# Substitutions in a nanobody against 3-oxoacyl-ACP reductase

The nanobody covered a compact, mostly helical surface of 3-oxoacyl-ACP reductase from Alteromonadales, where small side chains lay between charged ones. The structures and binding effects described here, however plausible, were computed rather than measured.

Target sequence: MFKEKVVIVSGCSKGIGLEICQQYLAEGAKVYGIARSSVPEELQSNPNFTWLQGSISDSRFVLDSIATIKARDERIDILVNNAGINHDSLIQLMALEDWQKVLTTNLKGTFNLCQQVLPIFKAQQFGRIINMVSKSGVVGREGQINYATSKGAIIGMTRTIAREYGKDNILCNAVAPGLIETQMVDSAEQSIVAPIIDCTSVRRMGQCSEVARTVLHLTSDAPNYQNGEVIHLDGGFLI

Starting nanobody: EVQLVESGGGVVQPGGSLRLSCVASRILVEDNTMAWYRQTPGNQRDWLATITRSGTLSYADSVKGRFTVSRDNAKNTVYLQMNSLRPEDTALYYCRDVNDNYWGQGTLVTVSS

In silico complex, binder last:
Amino acid sequence: MFKEKVVIVSGCSKGIGLEICQQYLAEGAKVYGIARSSVPEELQSNPNFTWLQGSISDSRFVLDSIATIKARDERIDILVNNAGINHDSLIQLMALEDWQKVLTTNLKGTFNLCQQVLPIFKAQQFGRIINMVSKSGVVGREGQINYATSKGAIIGMTRTIAREYGKDNILCNAVAPGLIETQMVDSAEQSIVAPIIDCTSVRRMGQCSEVARTVLHLTSDAPNYQNGEVIHLDGGFLI
Amino acid sequence: EVQLVESGGGVVQPGGSLRLSCVASRILVEDNTMAWYRQTPGNQRDWLATITRSGTLSYADSVKGRFTVSRDNAKNTVYLQMNSLRPEDTALYYCRDVNDNYWGQGTLVTVSS
């Protein structure tokens, strides 16, 4: 369904980002994955996958990455902003450095990629942007003032891009996953996650494949009437 | 008007080396992303290598380890050093200013015994 599409996925090394890359590749897309340090062998062995090693917070790296994609493939169709970090602490204990690191990676990094792809999308009269956010960015979370601020700001960015570029066939939506199983949960983590699972109506963690399926759906060629939305994927958490 | 002039092509035996040059006018190679391509008759141009404004290098798998892109900003020139040449490297080689979408006219490389 995505044959000939050129896709950028940030934060591609594990979890949701890895699964998103794999599903796009399975649908015939060319995928450029951004990760700082490593990429799994199953991605590196795919001839349609290219690793761009670097940080999205580095504006020069992003500029160079976009120029390289243009040189190689002449177009960019889809941007999935999935890279992000957290450094949780209560506000009175939070080091300024941890505040800055989270905003720089999550917010500035998302801005950097959007800034570079939007002129290309406009010239093409086609583009799809998915910004991975979280429930924390919508409702807040104790101990996550930096992370929640960054994800809330990205929601504002999502709506602004959708408003400004919708007439150019450019759609921008955010996806807010709930509790997603990205790695094995040990016994200590089980005591933390079990109450959260009990607050879901489906009574389970979500899977990375379920998140990726939604991302692929929202980025298809099919006519879409969802633009500027925050799509919650949380298993009916506290409804 | 931007002009890109490739040179350095010629006939070489398998296993040999050539260095291609691309001299630019009306742009600075240091301010642009520059790339090398090649084309065989009846086929589309194949991307080979890129050097970005910041100097980041990237290569197609078919030439990685054998070809090296570089530039000399004082001479406003981009180079493609081609080593361990094979008969399948026979092609017309092009330099491109990716930012402004200008192409050179090409220089022919023939690899034969």

Numbering is sequential along each chain and follows no antibody scheme. Initially, binder T52, S54 and T56 in CDR2 hydrogen-bonded to target D64, and binder R96 formed a salt bridge with target E74. Binder T33 rested on target A67, while binder Y37, W47 and V98 gathered around target A71. Each design was built on and compared with the best so far, termed the reference.

## 1. N99I

Binder N99, in CDR3, had no consistent contact with the target. With N99I, predicted binding improved, and this design became the reference.

The isoleucine lay against target A67, probably helping to bury its methyl group, a role poorly suited to a polar amide. Elsewhere, binder R53 gained contact with target L63, and binder T56 lost its hydrogen bond to target D64.

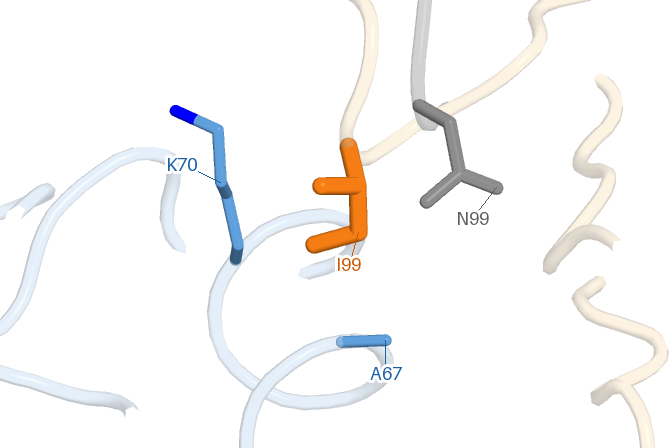
N99I with target A67 and K70, showing the old side chain in gray, the new one in orange and target residues in blue. Each close-up shows one of several predicted models, with close polar atoms joined by dashes; a bond that most other predictions lack is treated as absent in the text.

## 2. T33I

Binder T33, in CDR1, sat against target A67. The T33I variant's predicted affinity sank far below that of the reference.

Isoleucine contacted target D64 and A67, but binder V98 lost contact with target K70, as did binder I99 with target A67. The larger side chain may have displaced CDR3.

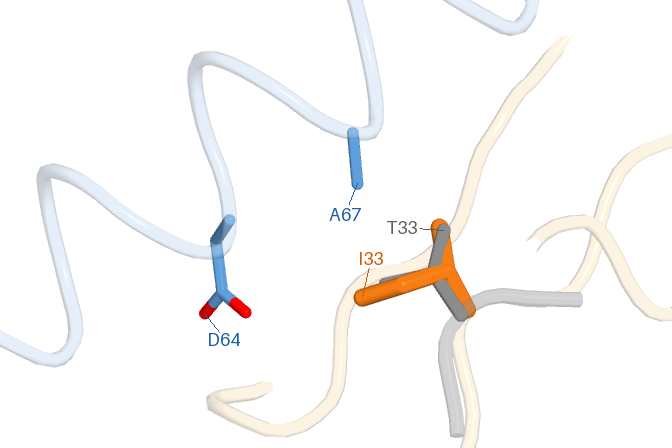
T33I beside target D64 and A67.

## 3. T33V

The same threonine on target A67 was replaced by valine, which is similar in shape but nonpolar. Under T33V, modelled binding was worse, and the reference was retained.

Valine also touched target D64 and A67. Binder V98 replaced I99 against target A67, and binder R53 formed a salt bridge with target D64. Valine's smaller size may explain why it cost less than isoleucine, but the contacts did not clearly account for the loss itself.

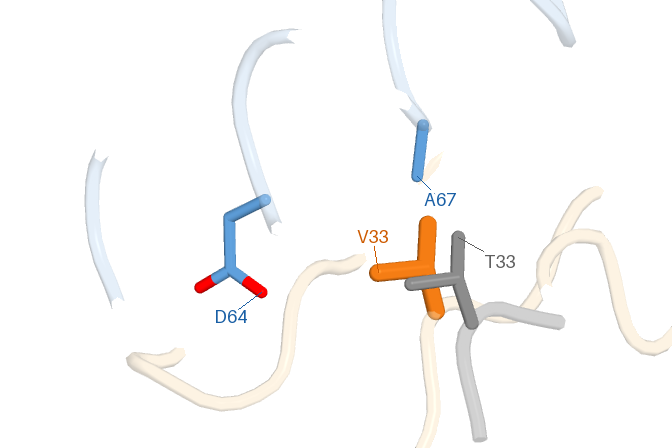
T33V beside target D64 and A67.

## 4. T50W

Binder T50, in CDR2, only grazed target T68 and A71. When T50W was introduced, the computed verdict was severe impairment of binding.

The variant could not be placed reliably on the target. One possible reason was that the gap beside the helix could not accommodate an indole ring.

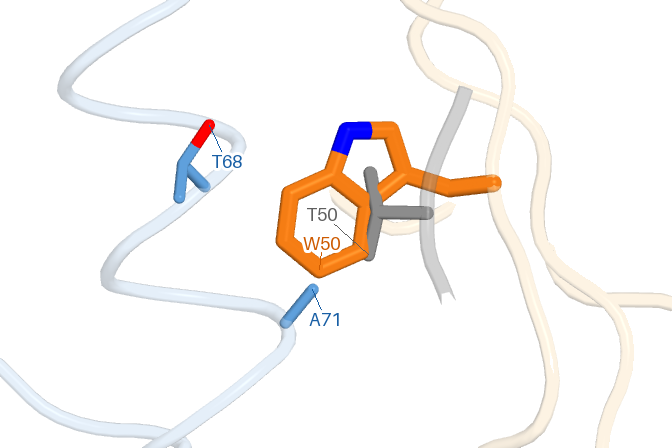
T50W with target T68 and A71.

## 5. R96Y

Binder R96, in CDR3, paired with target E74 while lying near the like charge of target K70. The predicted outcome of R96Y for target engagement was a large loss.

The tyrosine and binder N101 hydrogen-bonded to target K70, and binder Y37 met target E74. Apparently, neither these gains nor relief of the charge repulsion made up for the missing salt bridge.

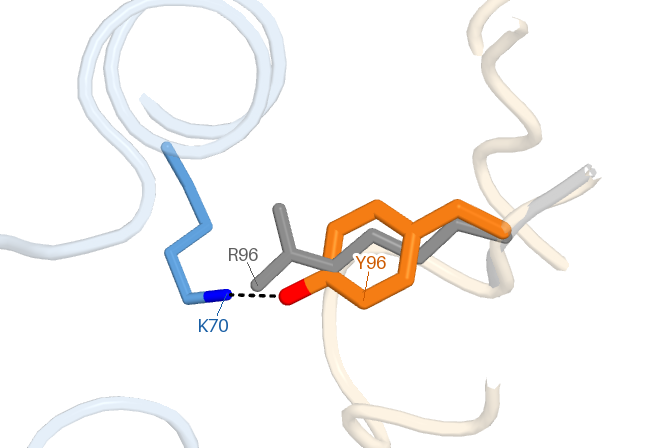
R96Y near target K70, with the old binder laid onto the new pose.

## 6. V98W

Binder V98, in CDR3, nestled against target K70 and A71. With V98W, predicted binding suffered badly.

No dependable bound arrangement emerged. Valine already fitted against the helix, so tryptophan was probably too bulky for the site.

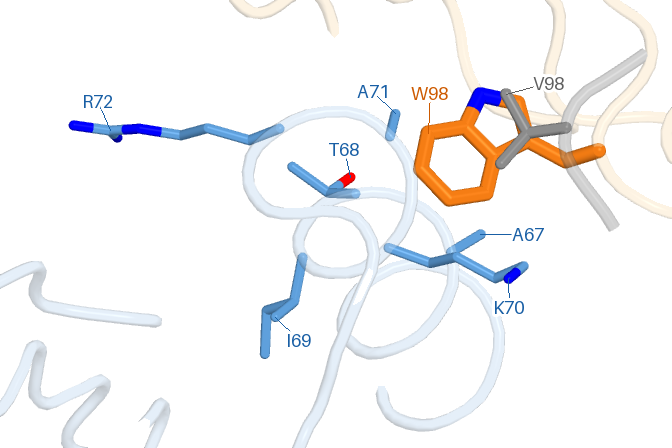
V98W laid onto the earlier design's pose, with target residues A67 through R72.

## 7. R53T

Binder R53, in CDR2, leaned on target L63. The R53T variant's computed affinity rose above that of the reference, and N99I+R53T was carried forward.

Threonine hydrogen-bonded to target D64 through both its side chain and its backbone, and binder S54 added a backbone hydrogen bond to the same residue. The short, hydroxyl-bearing side chain probably let the loop arrange its donors more closely around the carboxylate.

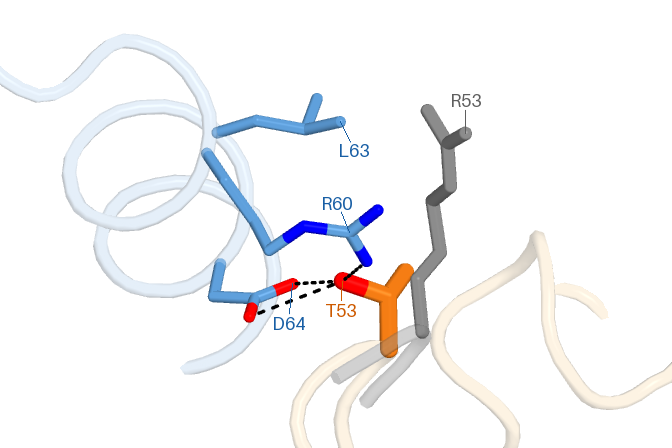
R53T with target R60, L63 and D64.

## 8. S58V

Binder S58, in CDR2, made only marginal contact with target T68. Under S58V, predicted binding was essentially unaffected, and serine was kept.

Valine's contact with target T68 was just as slight, suggesting that little of its nonpolar surface became buried.

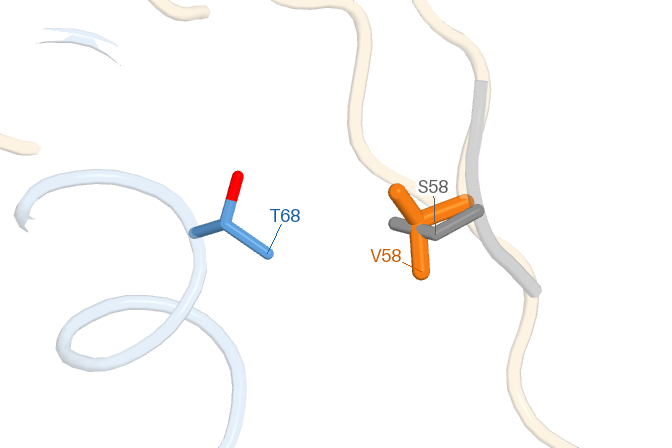
S58V near target T68.

## 9. T50N

In the reference, binder T50 lightly brushed target A71. When T50N was introduced, the computed verdict for binding was no appreciable change, so the reference stood.

Asparagine formed a hydrogen bond with target T68. It seemed to fit where tryptophan had not, although the new bond may only have repaid the cost of stripping water from the amide.

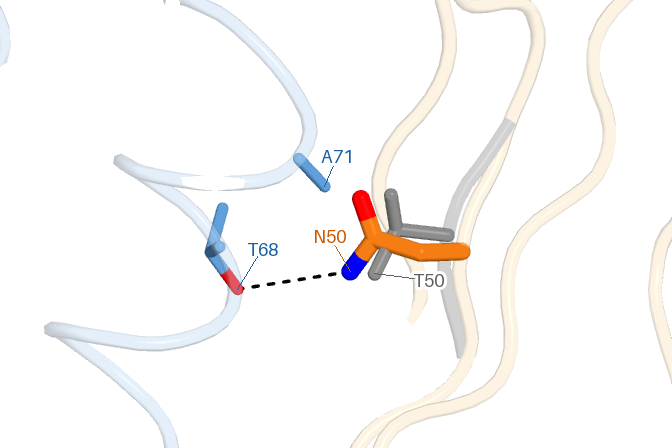
T50N with target T68 and A71.

## 10. S54P

Binder S54 touched target R60 and hydrogen-bonded to target D64 through its backbone and hydroxyl. The outcome of S54P for modelled engagement was a heavy loss.

Proline scarcely reached target D64. Binder T53 also lost its backbone hydrogen bond to that residue, though it gained contact with target R60. Lacking both a backbone NH and a hydroxyl, proline could not reproduce serine's bonds, and its ring may have distorted the loop.

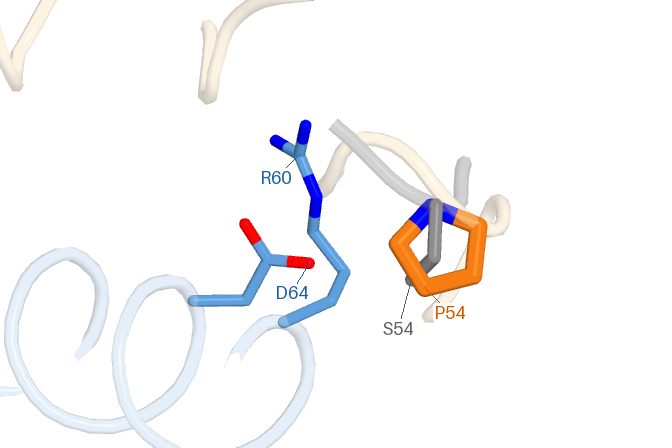
S54P with target R60 and D64.

## 11. T33V

Binder T33, still against target A67, was again replaced by valine, now in the N99I+R53T background. With T33V, predicted binding improved, and the design became the reference.

Valine contacted target D64 and A67 as before. Binder T53 gained contact with target R60, and binder I99 moved from target A67 to L63. Only R53T distinguished this design from design 3, so the effect of valine depended on binder position 53. Perhaps a nonpolar neighbour suited target D64 only once CDR2 satisfied its carboxylate more fully.

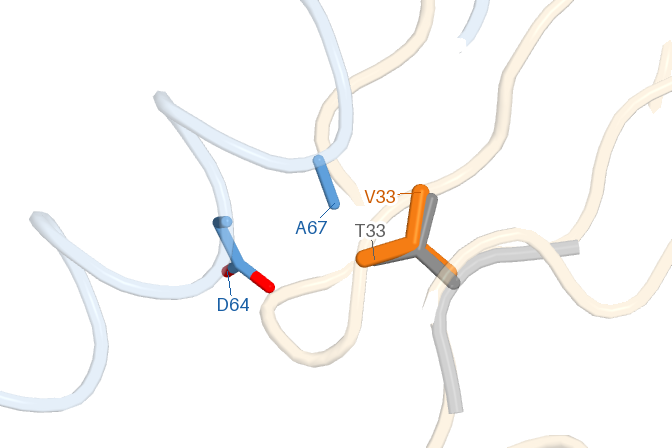
T33V with target D64 and A67.

## 12. L28D

Binder L28, in CDR1, made no lasting contact with the target. The L28D variant's predicted affinity stayed about level with the reference, and the substitution was not adopted.

Aspartate likewise found no stable partner, consistent with a position outside the interface.

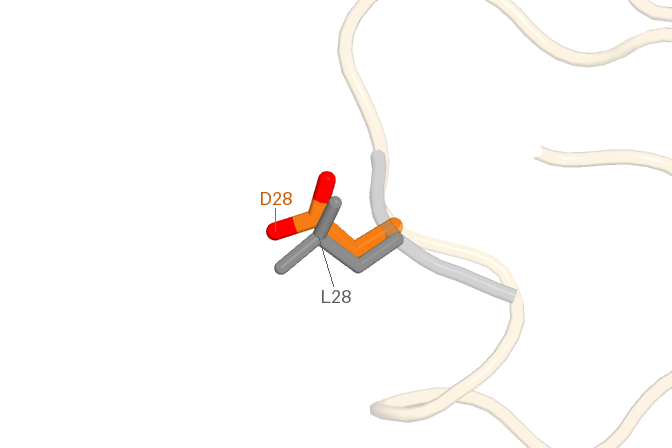
L28D, with no target residue close enough to be drawn.

## 13. S58T

Binder S58 still only skimmed target T68. Under S58T, computed binding was about the same, leaving the reference unchanged.

Threonine remained at the fringe of target T68, while binder T53 lost contact with target R60 at no evident cost. As with valine, a small branched side chain seemed to add little here.

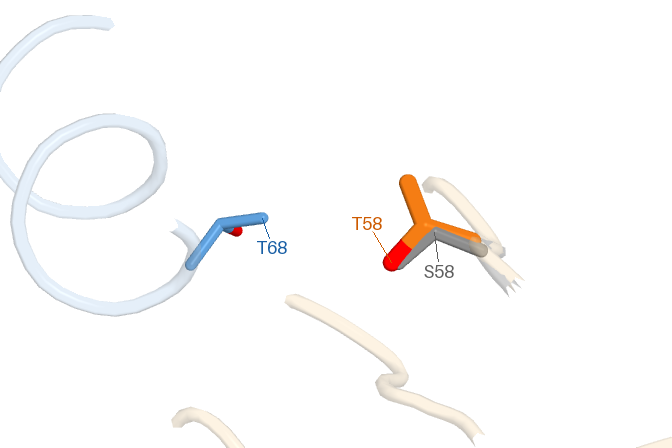
S58T near target T68.

## 14. T52K

Binder T52 lay against target D64 and hydrogen-bonded to it. When T52K was introduced, the verdict for predicted binding was a steep decline.

The variant's position on the target was uncertain. Although lysine complements aspartate in charge, it was probably too long to replace a close-fitting hydroxyl.

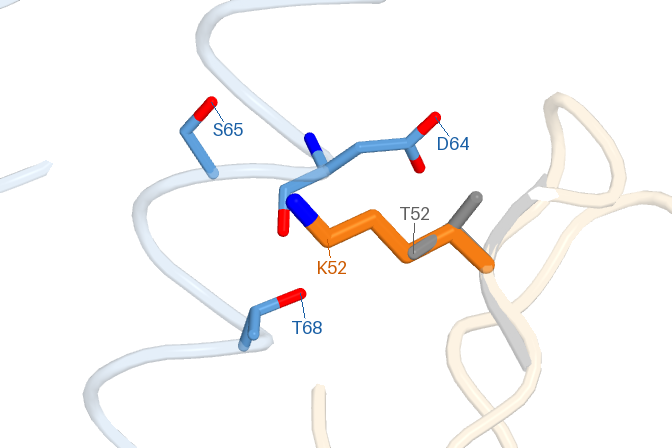
T52K laid onto the earlier design's pose, with target D64, S65 and T68.

## The final design and what the target favored

The best design was design 11, T33V+R53T+N99I. It was predicted to bind far better than the starting nanobody, with a confidently modelled interface.

Final nanobody: EVQLVESGGGVVQPGGSLRLSCVASRILVEDNVMAWYRQTPGNQRDWLATITTSGTLSYADSVKGRFTVSRDNAKNTVYLQMNSLRPEDTALYYCRDVIDNYWGQGTLVTVSS

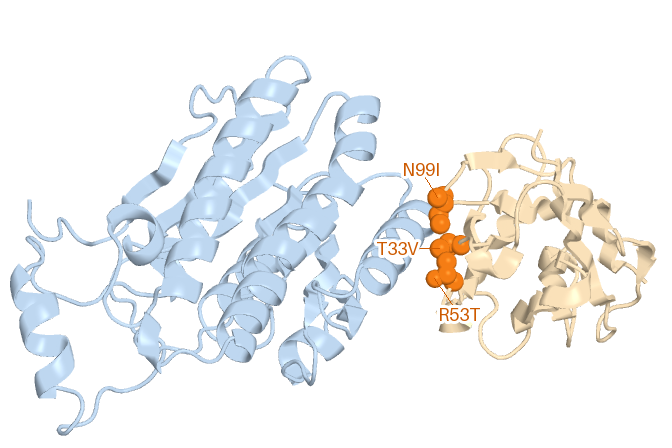
The final complex, with the target in pale blue, the binder in pale orange and the side chains of T33V+R53T+N99I as orange spheres.

The predictions favored short hydrogen-bond donors around target D64, supplied by binder T52, T53 and S54. Along the helix they favored moderately sized aliphatic side chains: binder I99 on target L63, binder V98 on target A67, K70 and A71, and binder V33 on target D64 and A67, the last only after R53T. Arginine was preferred to tyrosine at binder position 96, opposite target E74. The binder's framework aromatics Y37 and W47 also covered target A71, but were never varied.

The predictions argued against tryptophan at binder positions 50 and 98, lysine at 52, proline at 54 and, at least alongside R53, isoleucine at 33. The substitutions tried at binder positions 28 and 58, and asparagine at 50, made little difference. Overall, close fit appeared to matter more than added bulk.